The target is a DUF5615 family PIN-like protein from a Cyclobacteriaceae bacterium.

Target sequence: MKLLADENIPLDTVELLEDAGYDVLSILKKYSGISDREIIHLSNKEERLIITFDKDFGFHVFDEGLLPKMGIIFLRDAELIPEKTAHLLIKLLQSGSSFKGNMTVVTEYFVRQRKFHV

Starting minibinder sequence: QPLKIIDNFSEETEKELEKLEKKMVKIAKKLKKVLSKGDKNSKKAKKKIKKLEKKLKKLFKEYLDLMAKDN

Co-folded model of the target and the binder:
Amino acid sequence: MKLLADENIPLDTVELLEDAGYDVLSILKKYSGISDREIIHLSNKEERLIITFDKDFGFHVFDEGLLPKMGIIFLRDAELIPEKTAHLLIKLLQSGSSFKGNMTVVTEYFVRQRKFHV
Amino acid sequence: QPLKIIDNFSEETEKELEKLEKKMVKIAKKLKKVLSKGDKNSKKAKKKIKKLEKKLKKLFKEYLDLMAKDN
Repeated sequence: MKLLADENIPLDTVELLEDAGYDVLSILKKYSGISDREIIHLSNKEERLIITFDKDFGFHVFDEGLLPKMGIIFLRDAELIPEKTAHLLIKLLQSGSSFKGNMTVVTEYFVRQRKFHV
Repeated sequence: QPLKIIDNFSEETEKELEKLEKKMVKIAKKLKKVLSKGDKNSKKAKKKIKKLEKKLKKLFKEYLDLMAKDN
């Protein structure tokens, strides 16, 4: 599973995901300052699932040309520290759910998914 | 503890999500139109882009909040 970690994903979280065997592209590490549109394009080019805390990140997904094909996960739990974030993501990624073509919202209590309209 | 994955919404929630999607699609079309014009870098165009993006971000926050609610 190949992942794209947005700028708001701590490097400690990225390291723990890599230790668990995931291929992670960290925007904070490699492409700091690129636009949300560029991140979505990069995710599609490299076939990576996007992970972000940023509620403002994905508003372009209603532009038909900017769908994150492998999906996007919004982390909506403000109390997550880097280690808990990594463990939560590993649990989610191992759950057997498909993220491709879906918007996934992760809260403290549950996970909601919705397919992109297009 | 296992994560509960919910991919169905109540009829009321589904209706509200669809309403927000239609609003966001309309604004995204307006934004795309402004961005496609030759004067997109003008002060007037930049102000309109900022206004449309702010509105779209607000609606998207409402959309994510609605998805995140425990029903």

All structures and binding effects described here come from computation rather than measurement.

With I5→K + L17→D + M67→I, the binder would probably bind far more weakly. In the starting design, the initial baseline, loop residue I5 rests against target V111 and Q113, L17 in the first helix against target R114, and M67 in the second helix against target V105, R112 and R114. The variant cannot be placed reliably on the target, so the cause is uncertain, although putting charges at two hydrophobic contacts is plausibly costly.

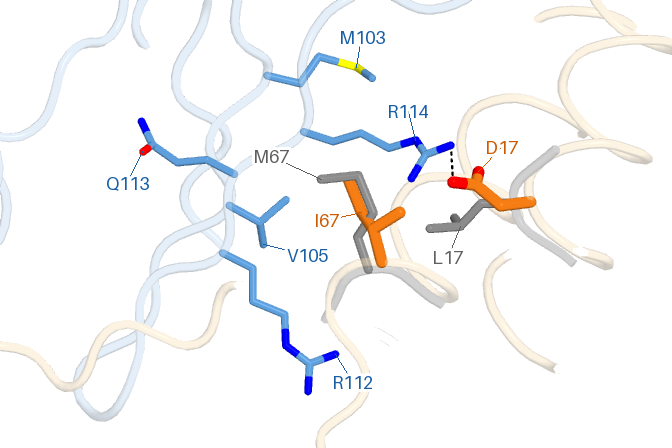
M67→I and L17→D near target V105, R112 and R114, with old side chains gray, new ones orange and target residues blue. Dashes in these pictures mark polar contacts in a single prediction; the text counts only contacts that most of the models share.

Modelling indicates that M24→L + K57→L + F60→K greatly weakens the interface. Baseline M24 touches target F62, K57 touches target F59, and F60 in the second helix sits among target G58, F59, F62, F74 and M103. Again no dependable binding geometry emerges. A lysine in that nonpolar cluster is the likeliest liability, but it is not tested alone.

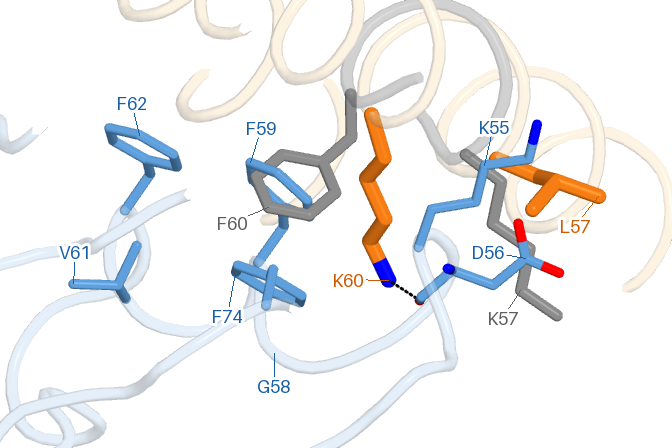
F60→K and K57→L near target G58, F59, F62 and F74.

For E18→D + M24→I + A28→I, predicted affinity is essentially flat. All three lie in the binder's first helix. D18 turns a marginal contact with target R114 into a salt bridge, while I24 and I28 both retain target F62 and I28 also reaches target D63. Binder I6 loses target F110, which may offset these additions. The baseline is unchanged.

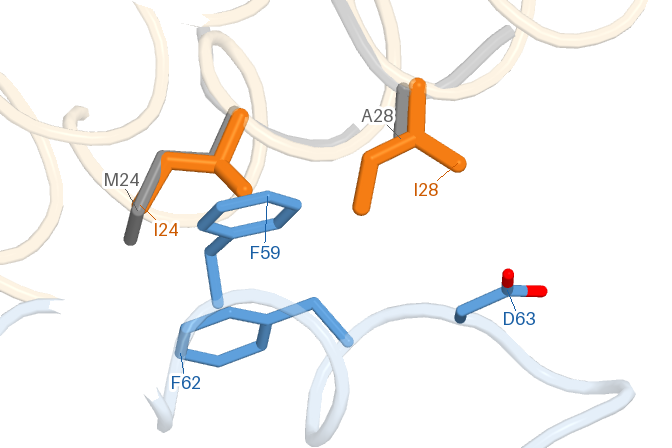
A28→I and M24→I near target F59, F62 and D63.

The binder with Q1→S + F60→M + D70→P is predicted to outbind the baseline, which it replaces. S1 keeps the backbone hydrogen bond to target K91, and P70 keeps the contact with target F110. M60 gives up target F74 but holds the rest of the cluster, suggesting that a flexible nonpolar side chain suffices there. Binder E53 gains a salt bridge to target R37, M67 reaches target M103, and N71 hydrogen-bonds to target R112. The gain cannot be assigned to one substitution.

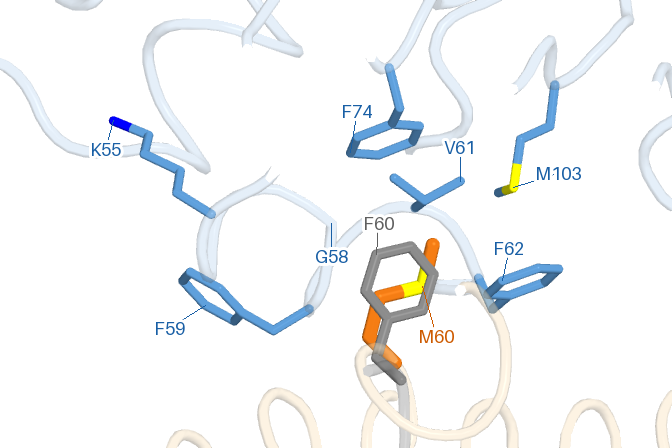
F60→M near target G58, F59, F62, F74 and M103.

The K4→R + D7→N variant preserves predicted binding at about the same level, and the baseline stays. In the binder's N-terminal loop, R4 keeps the backbone pairing with target V111 and adds contact with target F110. N7, like the aspartate, only grazes target Q113, and binder Y63 no longer lies against target R114.

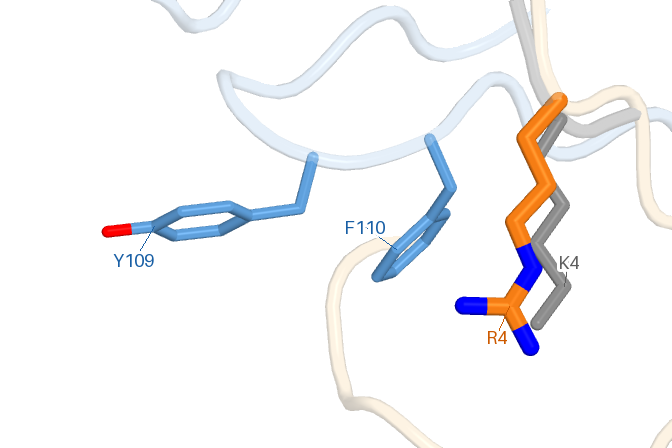
K4→R near target Y109 and F110.

In the L17→E + A28→R + L35→F variant, the computed association is much weaker than in the baseline. E17 trades nonpolar contact with target R114 for a salt bridge, R28 moves from target D63 to F62, and F35 leaves target R37. Binder E14 loses its own salt bridge to R114, and I5 and I6 lose their contacts with target Q113, including a backbone hydrogen bond. Despite new backbone bonds from binder D7 and N8, the rearrangement appears unfavorable.

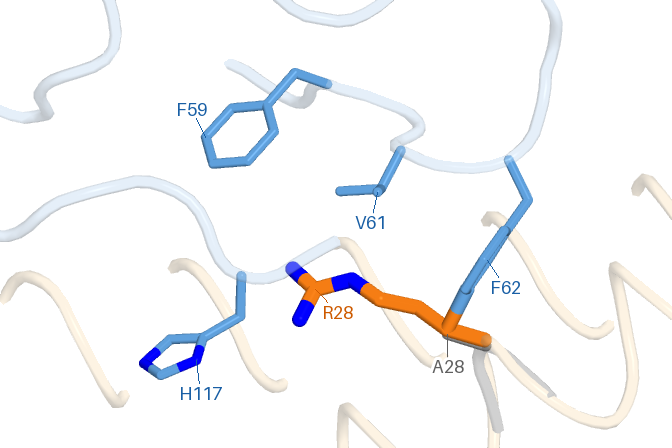
A28→R near target F59, V61, F62 and H117, with the old binder superposed on the new pose.

If L35→Q + E53→Y + N71→H were introduced, binding would probably be compromised. Q35 scarcely reaches target R37, which the leucine contacted. Y53, in the second helix, lies against target F59 and H60 but cannot form the glutamate's salt bridge to R37. Terminal H71 drops the hydrogen bond to target R112, and binder K32 loses a salt bridge to target D63. The added aromatic contact seemingly does not repay these polar losses.

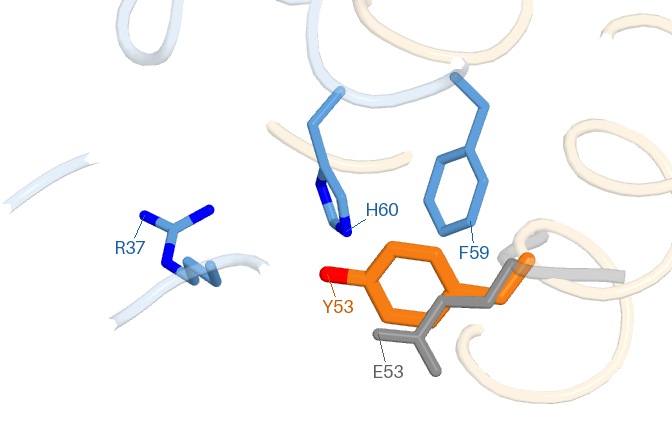
E53→Y near target R37, F59 and H60.

According to the model, I6→L + E21→F + V25→M weakens the interface. L6 reproduces the isoleucine's contacts with target F110 through Q113, and both F21 and M25 remain on target F62. However, F21 forfeits the salt bridge to target R114, which may be the main cost. Binder E53 also loses target R37, and Y63 loses target F62.

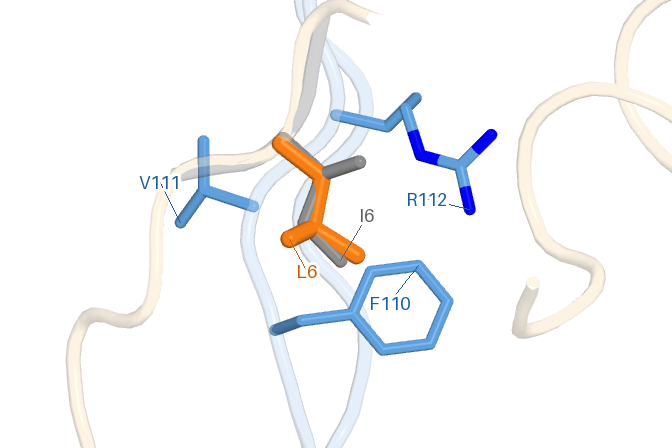
I6→L near target F110, V111 and R112.

For E18→A + E53→L + L66→M, predicted affinity goes down. Binder positions 18 and 66 are peripheral both before and after. L53 keeps target F59 but has no charge to pair with target R37, and binder V25 slips off target F62. As with tyrosine, removing the acid at position 53 is a plausible contributor.

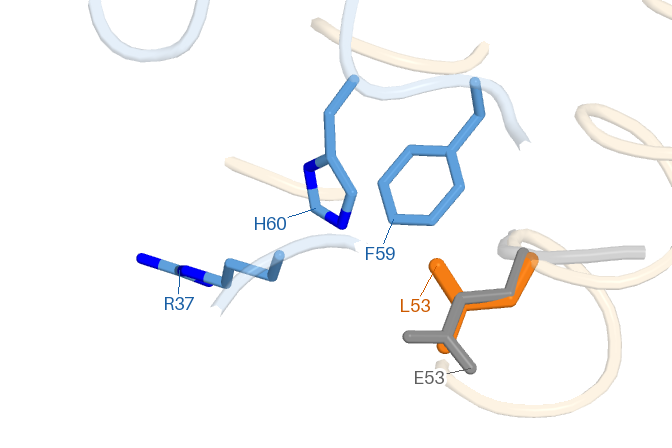
E53→L near target R37, F59 and H60.

The binder with I5→F + L56→G is expected to outperform the baseline and takes its place. F5 retains target V111 and Q113 and extends to target L92, S95 and S97, so the ring appears to fill space that isoleucine leaves open. G56 largely releases target F59, as do binder E53 and K57, while M24 and I27 from the first helix take it up. The E53 salt bridge to target R37 also disappears, so it is evidently dispensable in this arrangement.

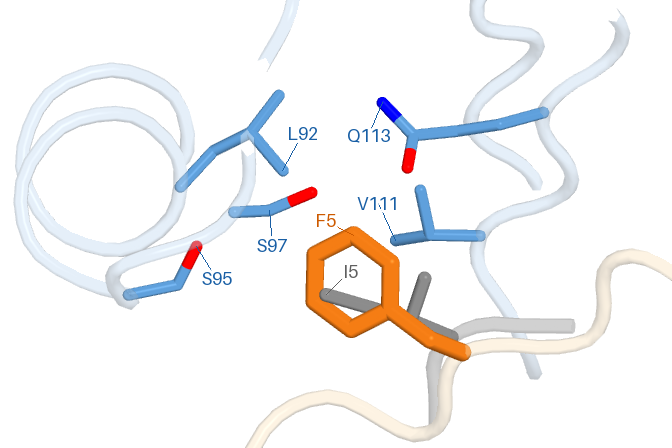
I5→F near target L92, S95, S97, V111 and Q113.

The F5→L + E18→I + E21→A variant shows diminished binding in the prediction. L5 reaches only target V111 and Q113, abandoning the ring's additional contacts. A21 stays on target F62 but loses the salt bridge to target R114, and I18 remains marginal. Either loss could explain the decline.

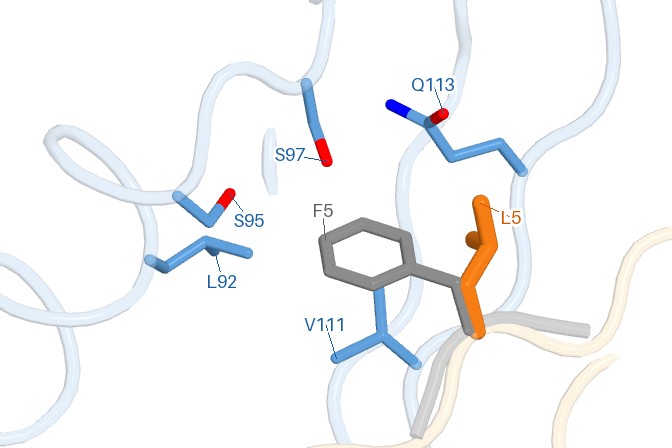
F5→L near target L92, S95, S97, V111 and Q113.

In the F5→I + I6→Y + E14→K variant, the modelled interaction is weaker than in the baseline. I5 no longer reaches target S95 or S97, again consistent with a preference for the larger ring. Y6 keeps the backbone pairing and adds contact with target R112. In the first helix, K14 replaces a salt-bridge partner of target R114 with a like charge that hardly contacts it.

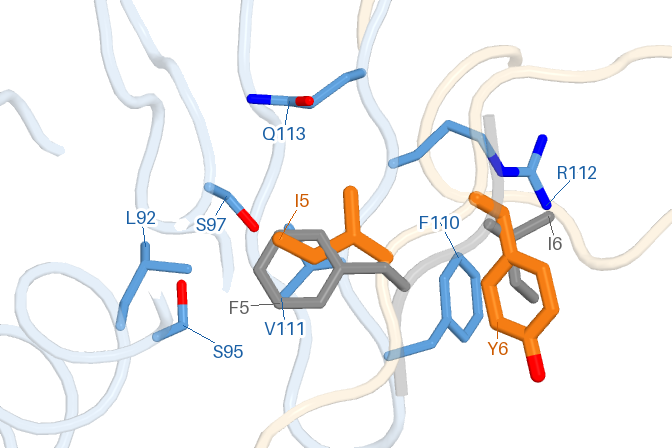
F5→I and I6→Y near target L92, S95, S97 and F110 through Q113.

With K4→R + F9→L, binding would probably be little affected, and the baseline is kept. R4 makes the same contacts as the lysine, with target F110 and V111. Loop residue L9 retains target R112 but loses R114. Binder I6 and N8 gain contacts with R112 while N71 loses its hydrogen bond there, changes that may roughly cancel.

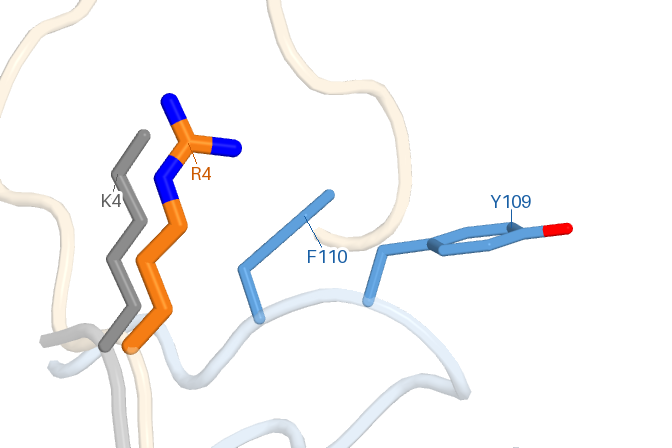
K4→R near target Y109 and F110.

The model suggests that L3→V + F9→Q + L17→A loosens the interface. The shorter V3 keeps target K91 but loses the hydrophobic L92 and V111. Q9 stays on target R112 and exchanges ring contact with target R114 for a hydrogen bond, while A17 still touches R114 with a smaller side chain. All three reduce nonpolar bulk, a likely reason for the decline.

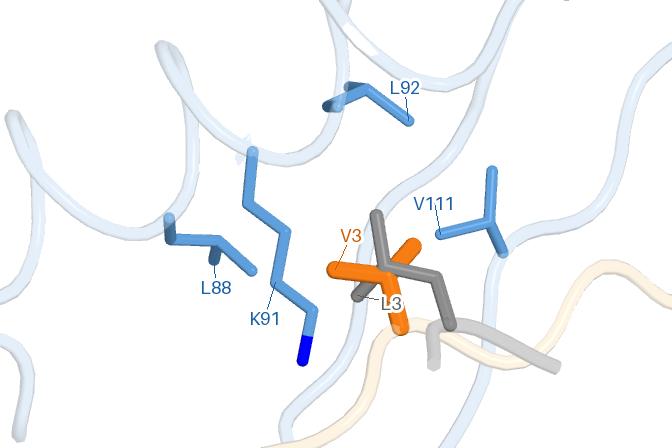
L3→V near target L88, K91, L92 and V111.

For E18→Q + M67→R, predicted affinity falls sharply. Position 18 remains at the fringe of target R114, which points to position 67 as the more probable cause. Methionine there lies against target V105, R112 and R114. R67 hydrogen-bonds to the backbone of target M103 and R112, but it brings a positive charge beside a valine and two arginines, probably at a cost those bonds cannot cover.

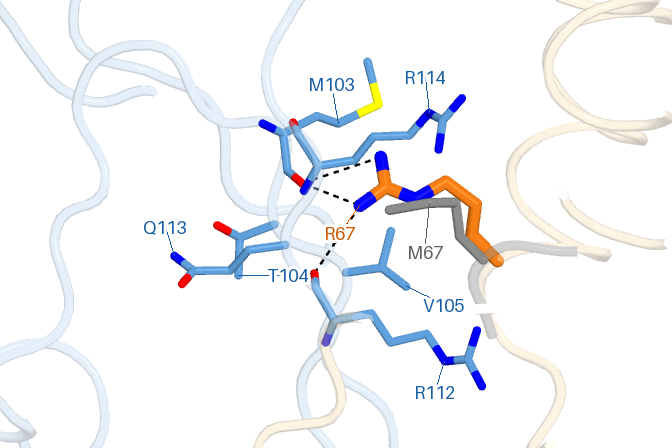
M67→R near target M103, V105, R112 and R114.

The binder with K4→R + A28→G + L35→E is predicted to bind more tightly than the baseline and supersedes it. R4 keeps the lysine's contacts, G28 largely withdraws from target D63, and E35 converts a faint contact with target R37 into a salt bridge. Binder I6 also gains target R112. Because K4→R appears in two neutral variants, the benefit more plausibly comes from the new charge pair, the smaller residue at position 28, or both.

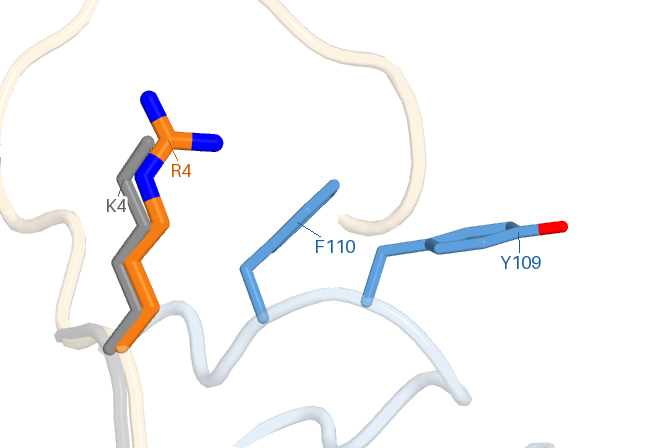
K4→R near target Y109 and F110.

The G28→R + E53→N variant has reduced computed binding. R28 contacts target F59, hydrogen-bonds to target H60 and forms a salt bridge with target D63, but it also approaches the positive target R37. N53 gives up the glutamate's contact with F59 and hydrogen bond to H60, and binder K29 loses its salt bridge to target E64. Repulsion and these losses may outweigh the arginine's additions.

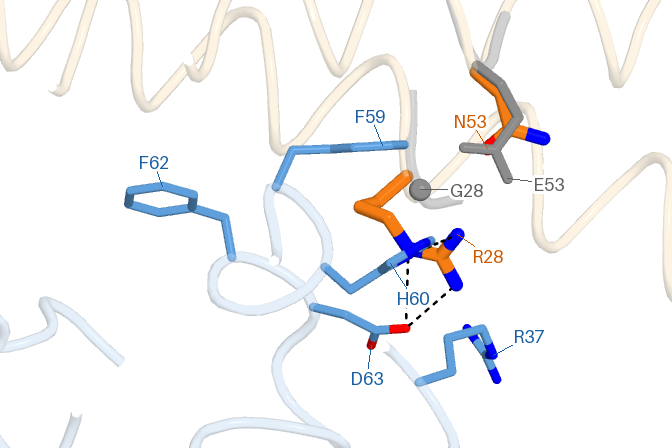
G28→R and E53→N near target R37, F59, H60 and D63.

The best design overall carries Q1→S + K4→R + I5→F + A28→G + L35→E + L56→G + F60→M + D70→P. It has a confidently modelled interface and is predicted to bind far better than the starting design.

Final sequence: SPLRFIDNFSEETEKELEKLEKKMVKIGKKLKKVESKGDKNSKKAKKKIKKLEKKGKKLMKEYLDLMAKPN

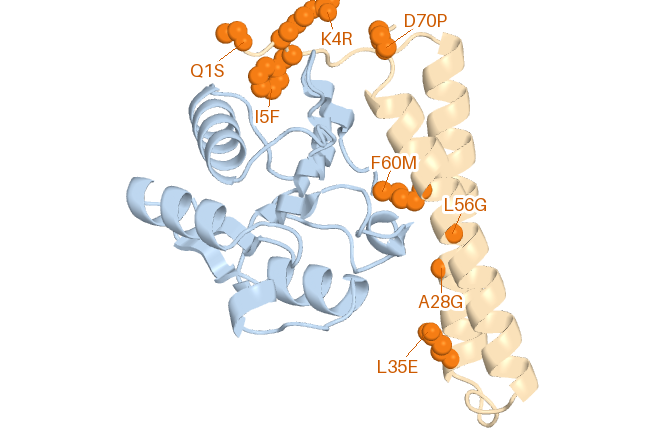
The final complex, with the target pale blue, the binder pale orange and side chains that differ from the start shown as orange spheres.

The predictions favor a binder whose N-terminal loop pairs, through the backbone of positions 4 and 6, with the target strand at V111 and Q113. Beside that pairing, they favor leucine at position 3 against target L92 and phenylalanine at position 5 reaching target S95 and S97. Target R114 is best served by both kinds of partner: acids at binder positions 14 and 21, and nonpolar side chains at 9, 17 and 67. The target's aromatic patch of F59, F62 and F74 suits hydrophobic residues from both helices, including M24, I27 and M60. At its edge, the preferred design has glycine at positions 28 and 56, E35 paired with target R37, and E53 bonded to target H60.

Most of these preferences are inferred from combined substitutions. On that evidence, the predictions argue against positive charges at binder positions 5, 14, 28, 60 and 67, acids at 17, smaller side chains than L3 and F5, and replacement of E21 or E53. An added salt bridge or hydrogen bond appears to help little when it displaces a well-fitting nonpolar contact.